The target was a eukaryotic trafficking protein particle complex subunit, with this sequence: MPGTFYFVIVGTKDNPIYEAEFTPQINELNEGSPMKEDQKHLSQFIIHTALDVVDELMWCYKESYLKVVDKFNEWYISAYVTANGMRFMLLHDTTNPEGIKNFFSEVHELYIKVLLNPFYEINSPITSKAFDNKVQQLRRKYLI

The starting design was a 71-residue minibinder: ESEQSRRLFELIDEAKAGRLPRKENKIILQLIMEFMSLGDSPEGRREKQAILDEIASRIAYWNEQYYRANQ

The predicted pose of the binder on its target:
Amino acid sequence: MPGTFYFVIVGTKDNPIYEAEFTPQINELNEGSPMKEDQKHLSQFIIHTALDVVDELMWCYKESYLKVVDKFNEWYISAYVTANGMRFMLLHDTTNPEGIKNFFSEVHELYIKVLLNPFYEINSPITSKAFDNKVQQLRRKYLI
Amino acid sequence: ESEQSRRLFELIDEAKAGRLPRKENKIILQLIMEFMSLGDSPEGRREKQAILDEIASRIAYWNEQYYRANQ
């Protein structure tokens, strides 16, 4: 659990359009993944419950970066909202507000570049390997 | 992947699709954590089943309340 980050971009229909998870133990274990699968489903539900708070704050708060919007046990949920209603959600157990803000801002720039593709449809999954590689680089840069 | 874990995943998906109040989602989160803390001994499996039944009952109750409120 410690050191795990789960990042989701949630579309305007409450659909995930991009997900990224970092669990250092995955690369070191030969075991099956029932803990990984259980943890993924738990993380998804935690994010789901935090969306209600984000949606309330979007009506009252004018900043894109909403900071920590929810907490569950040792986990924090930080959020960032784009002008077109995409919600960037990060589940984390560390306190790094400047790193998280920078991560969100730079992922937002990557997302804007995705929107420049005339074949990309808003709310569609982002399946580009290049996008994923860049997000993983930003995770390593800012979410230490 | 046990049958109980598969059922838990189904219930999580149902809860996400449902119209549960925020307080209910927090209760379900705690039940999920309790489920994941249990082992696969006979006692553990019995407690897991009770948790699954509780989650299912809460989802069914609130889905019915939402349906009634939107007639």
């Amino acid at each position: 659990m410690p050191g795990t980050f789960y990042f989701v971009i949630v579309g305007t229909k409450d659909n995930p359009i991009y997900e990224a998870e970092f669990t250092p133990q995955i690369n070191e274990l030969n075991e099956g993944s029932p803990m990984k699968e259980d943890q993924k489903h738990l993380s998804q539900f935690i994010i789901h419950t935090a969306l209600d708070v984000v949606d309330e704050l979007m009506w009252c708060y004018k900043e894109s970066y909403l900071k920590v919007v929810d907490k569950f046990n040792e986990w924090y949920i930080s959020a960032y909202v784009t002008a077109n209603g995409m919600r960037f959600m990060l589940l984390h157990d560390t306190t790094n507000p400047e790193g998280i803000k920078n991560f969100f801002s730079e992922v937002h720039e990557l997302y804007i570049k995705v929107l420049l593709n005339p074949f990309y449809e808003i709310n569609s999954p982002i399946t580009s390997k290049a996008f994923d590689n860049k997000v993983q680089q930003l995770r390593r840069k800012y979410l230490i | 992947e046990s049958e109980q874990s598969r059922r838990l995943f189904e219930l999580i998906d149902e809860a996400k699709a449902g119209r549960l109040p925020r307080k209910e989602n927090k209760i379900i989160l705690q039940l999920i954590m309790e489920f994941m803390s249990l082992g696969d001994s006979p006692e553990g499996r019995r407690e897991k089943q009770a948790i699954l039944d509780e989650i299912a009952s809460r989802i069914a109750y609130w889905n019915e309340q939402y349906y009634r409120a939107n007639q």

The site on the target was largely helical, running from Glu37 to Val53, with Leu42, Phe45 and Ile46 forming a nonpolar stretch in the middle. Beside it lay the strand residues Asp70, Phe72 and Trp75. The binder met this surface with its first two helices. All structures and effects on binding here came from computer models, and none was measured.

The first mutant was Q30N, on the binder's second helix, where Gln30 rested against the target's Phe72. Predicted binding was essentially unchanged, and the starting sequence remained the working design. The shorter Asn30 still reached Phe72, although the binder's Met33 lost contact with the target's Trp75. Either amide seemed able to fill this spot.

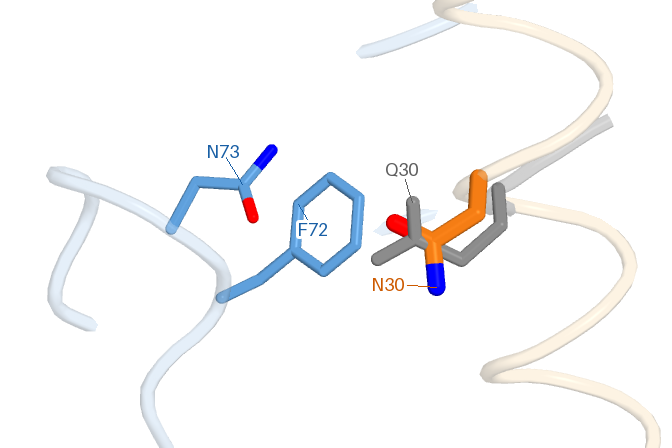
Q30N near the target's Phe72 and Asn73, with the old side chain in gray, the new one in orange and target residues in blue. Only one of the repeated predictions is pictured each time, with dashes for its possible hydrogen bonds; the text follows the consensus of the predictions, so the two can differ.

K16E reversed a charge on the first helix, where Lys16 lay against the target's Phe45 and His48. This mutant was a poorer predicted binder and was set aside. The modelled pose was too uncertain to read contacts from. Possibly a shorter side chain ending in a carboxylate was ill suited to covering an aromatic ring.

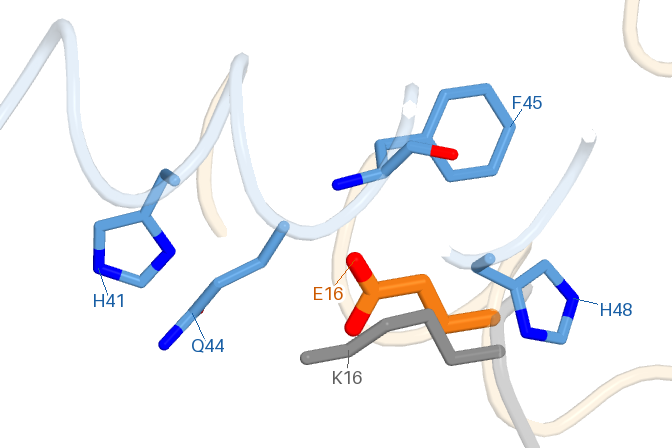
K16E with the target's His41, Gln44, Phe45 and His48.

F9N replaced a first-helix ring that touched the target's Glu37, Asp38 and His41. The mutant performed about as well as the working design in silico and was not kept. Asn9 lost Glu37, retained His41 and hydrogen-bonded to Asp38, while the binder's Asp13 gained a hydrogen bond to His41. At this polar end of the site, hydrogen bonding may have made up for lost packing.

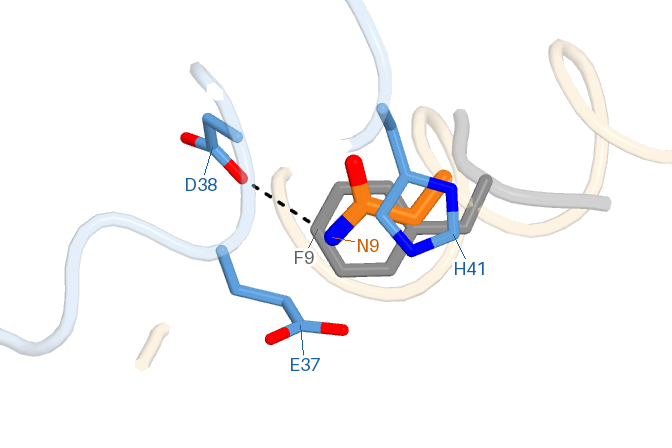
F9N beside the target's Glu37, Asp38 and His41.

K16M returned to the lysine that lay on the target's Phe45 and His48. It made no real difference to predicted binding, so Lys16 stayed. Met16 held both contacts and added Gln44. Together with the glutamate result, this suggested that a long, largely nonpolar side chain served here, and that a positive charge was optional.

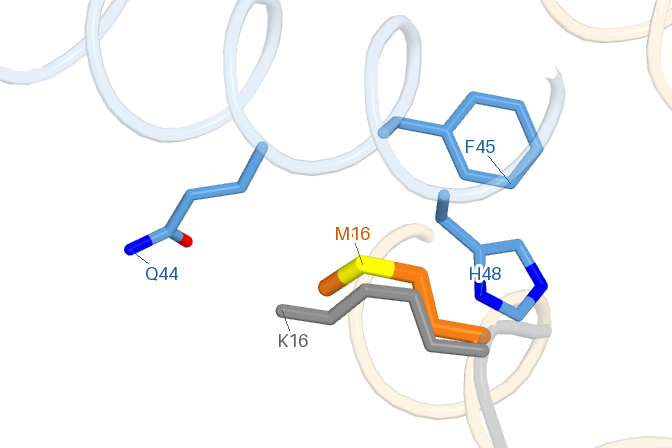
K16M with the target's Gln44, Phe45 and His48.

In I28L, the edit fell on a second-helix isoleucine whose only partner was the target's Phe45. The modelled interface was no better or worse, and the edit was dropped. Leu28 also packed against Phe45, while the binder's Ile32 slipped off the target's Leu42. The ring apparently accepted either branching pattern.

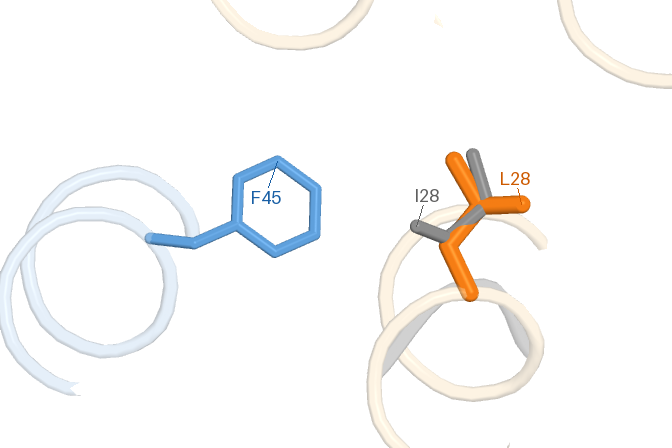
I28L next to the target's Phe45.

A15G removed the methyl group with which Ala15, on the first helix, touched the target's Phe45. Predicted binding was reduced, and the alanine was retained. No dependable pose emerged, so the explanation is tentative. Glycine would give up that small nonpolar contact, and its flexible backbone tends to destabilize a helix.

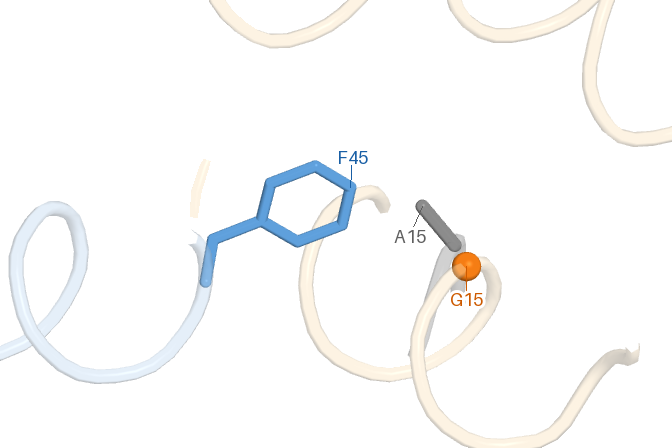
A15G and the target's Phe45.

Next came N25K on the second helix, where Asn25 sat against the target's Phe45 and Thr49. The mutant was a far better predicted binder and became the working design. Lys25 kept both contacts, packed against and hydrogen-bonded to His48, and formed a salt bridge with Asp52. Nearby, the binder's Leu29 picked up Thr49 and its Ile32 lost Phe45. The likely advantage was reach combined with charge: lysine could lay its hydrocarbon chain along the target's helix and deliver an amino group to partners that asparagine had not engaged.

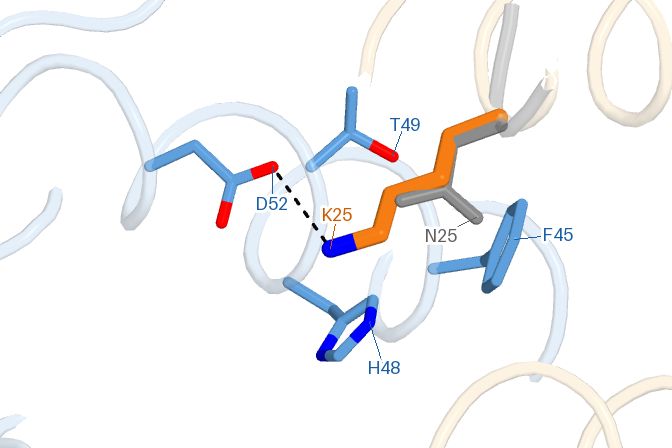
N25K among the target's Phe45, His48, Thr49 and Asp52.

M36F, now on the Lys25 background, altered a second-helix methionine that touched the target's Asp38 and Leu42. It underperformed in silico and was discarded. Phe36 kept Asp38 but lost Leu42. A rigid ring probably could not follow the flexible methionine to the leucine, which left it with only an acidic partner.

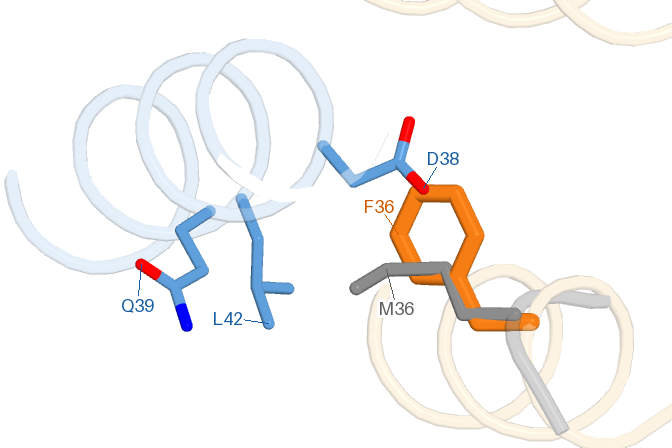
M36F near the target's Asp38, Gln39 and Leu42.

R22Y changed a well-connected residue on the second helix. Arg22 hydrogen-bonded to the backbone of the target's Thr49, touched Val53 and made a salt bridge with Asp70. The modelled interface improved, and this mutant, N25K+R22Y, took over as the working design. Tyr22 packed against Thr49, Asp52, Val53 and Asp70, and hydrogen-bonded to Asp70. The binder's Lys26 also gained Thr49, and its Ile32 regained Phe45. Broader packing by the ring seemed to outweigh the lost salt bridge, perhaps because tyrosine still gave Asp70 a polar partner and Lys26 still paired with its charge.

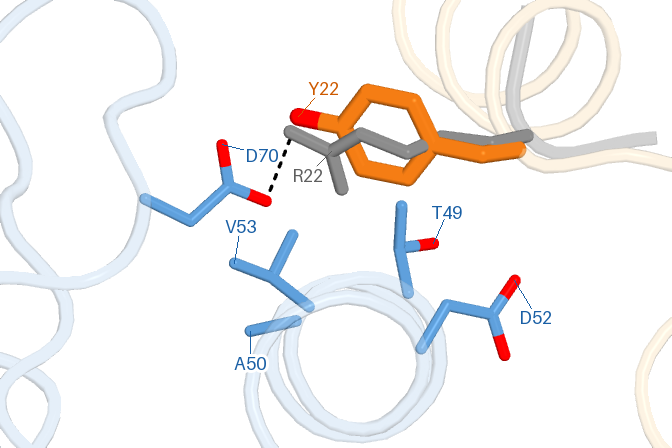
R22Y with the target's Thr49, Ala50, Asp52, Val53 and Asp70.

I32M edited the second-helix residue that spanned the target's Leu42 and Phase45's ring. Against the new working design, predicted binding held steady, and Ile32 stayed. Met32 reached the same two residues, while the binder's Ile12 lost the target's His41. Nonpolar character appeared to matter more here than exact shape.

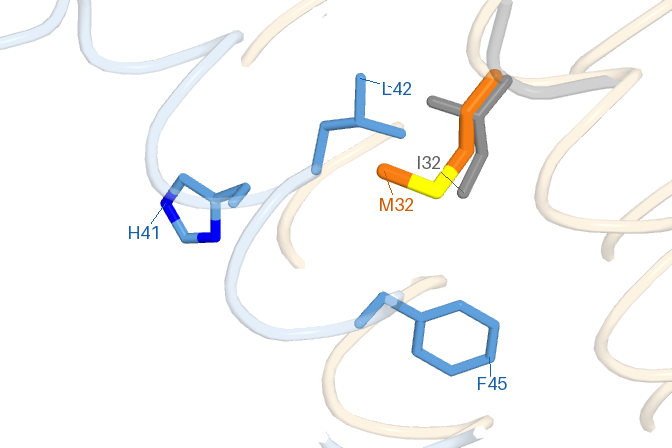
I32M beside the target's His41, Leu42 and Phe45.

With M33Y, a ring replaced the second-helix methionine that contacted the target's Leu42, Phe72 and Trp75. The mutant was a comparable predicted binder and was not adopted. Tyr33 kept the two aromatic partners but lost Leu42, and the binder's Ile12 again came off His41. Packing among the rings may have offset those losses.

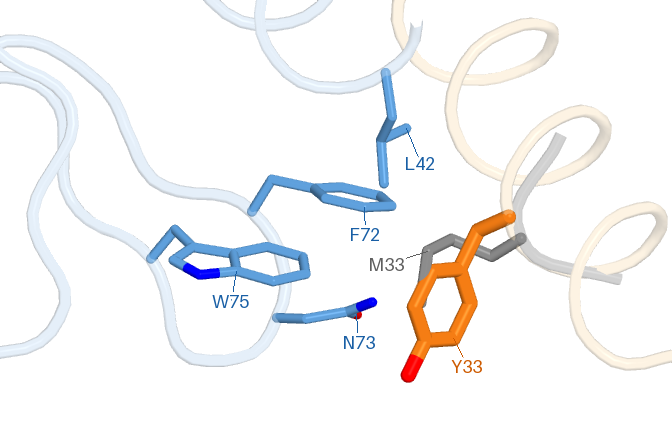
M33Y with the target's Leu42, Phe72, Asn73 and Trp75.

K16M was then tried on the design carrying Tyr22 and Lys25, in which Lys16 still touched the target's Phe45 and His48. Predicted binding was unchanged, and the lysine remained. Met16 once more added Gln44 to those contacts, while the binder's Ile32 lost Leu42. Seeing this on two backgrounds strengthened the inference that position 16 contributed through packing.

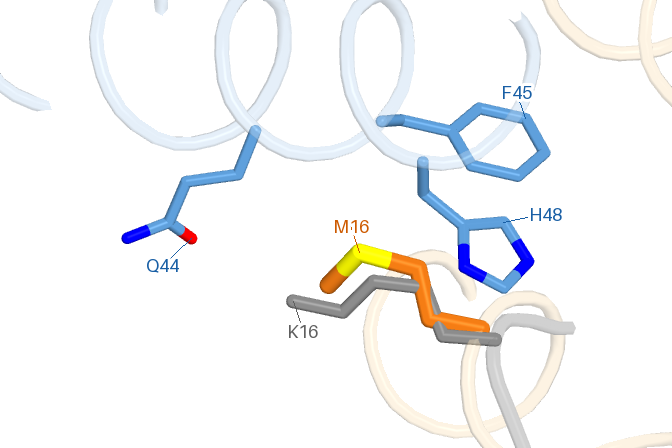
K16M on the N25K+R22Y background, with the target's Gln44, Phe45 and His48.

L29V shortened a central residue of the second helix, where Leu29 touched the target's Phe45, Ile46, Thr49 and Phe72. The mutant roughly matched the working design in silico and did not replace it. Val29 lost only Thr49. The binder's Lys26 gained Phe72 but gave up Thr49 and a hydrogen bond to the backbone of Lys71, and Met33 lost Trp75. The position seemed to tolerate a smaller side chain.

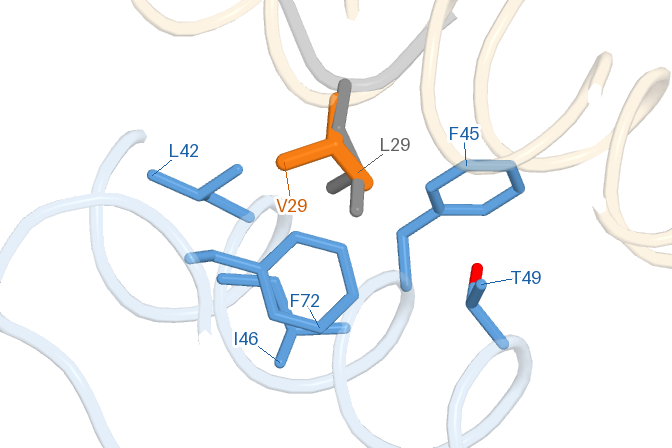
L29V among the target's Leu42, Phe45, Ile46, Thr49 and Phe72.

L29A cut the same leucine, with its contacts to the target's helix and Phe72, down to a methyl group. The modelled interface neither improved nor deteriorated appreciably, so Leu29 stayed. Ala29 still touched Phe45 and Phe72 but lost Ile46 and Thr49, and the binder's Met36 gained the target's Gln39. The contacts did not explain why removing so much side chain cost so little.

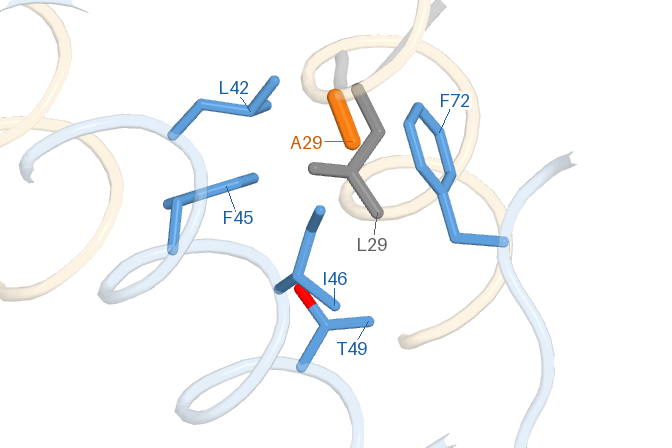
L29A with the target's Leu42, Phe45, Ile46, Thr49 and Phe72.

F9Q revisited the first-helix ring lying against the target's Glu37, Asp38 and His41. Predicted binding stayed about level, and Phe9 was kept. Gln9 packed against Glu37 and His41 and hydrogen-bonded to Asp38, as did the binder's Ser5. Farther off, Tyr22 lost the target's Asp52 and Ile32 lost Phe45. As with asparagine, an amide seemed an even trade for the ring.

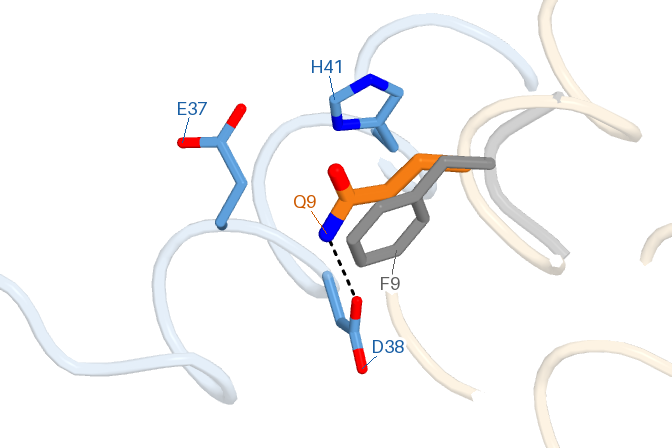
F9Q beside the target's Glu37, Asp38 and His41.

L29R put a charge where the binder's Leu29 met the target's Phe45, Ile46, Thr49 and Phe72. The result was a similar predicted binder, and the working design stood. Arg29 kept all but Ile46, formed a salt bridge with Asp70 and hydrogen-bonded to the backbone of Lys71. However, the binder's Lys26 lost its own Asp70 salt bridge and its Thr49 contact, and Tyr22 stopped packing against Asp70. Arginine appeared to take over its neighbors' interactions with little net gain. Like valine and alanine, it still touched Phe45 and Phe72.

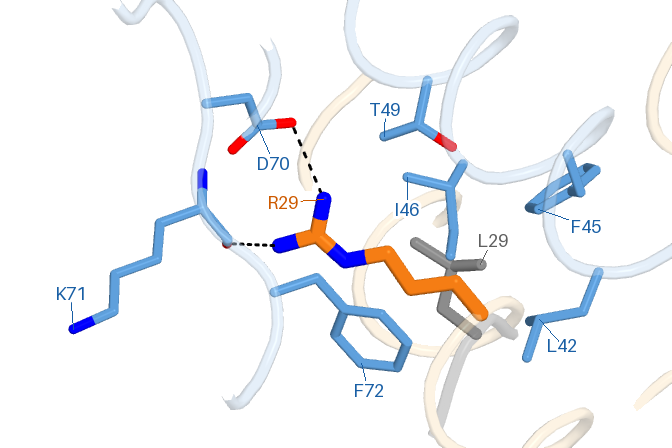
L29R with the target's Leu42, Phe45, Ile46, Thr49, Asp70, Lys71 and Phe72.

The best design overall was N25K+R22Y, a far better predicted binder than the start, with a confidently modelled interface: ESEQSRRLFELIDEAKAGRLPYKEKKIILQLIMEFMSLGDSPEGRREKQAILDEIASRIAYWNEQYYRANQ

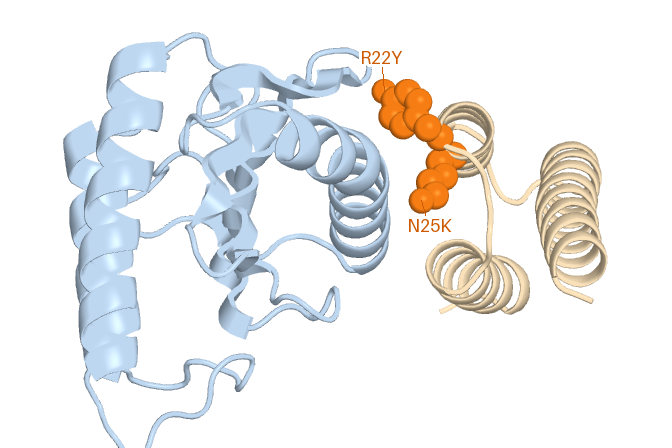
The whole final complex, with the target in pale blue, the binder in pale orange and the side chains changed by N25K+R22Y as orange spheres.

For this target, the predictions favored a nonpolar center with well-placed polar groups at one end. The gains came around the target's His48, Thr49, Asp52 and Asp70. Binder position 25 did best with a long, positive lysine reaching His48 and Asp52, and position 22 with a tyrosine that both covered surface and hydrogen-bonded to Asp70, alongside the salt bridge from Lys26.

In the center, the binder's Ile12, Ala15, Lys16, Ile28, Leu29 and Ile32 surrounded the target's Phe45, while Met33 and Met36 covered Leu42. Position 16 accepted lysine or methionine, positions 28 and 32 took similar nonpolar side chains, and position 33 tolerated tyrosine. Position 29 was permissive despite its many contacts, and positions 9 and 30 accepted the amides tried, all without predicted gain. The models argued against glycine at 15, glutamate at 16 and phenylalanine at 36, and they suggested that an added salt bridge is worth little when it displaces an existing one.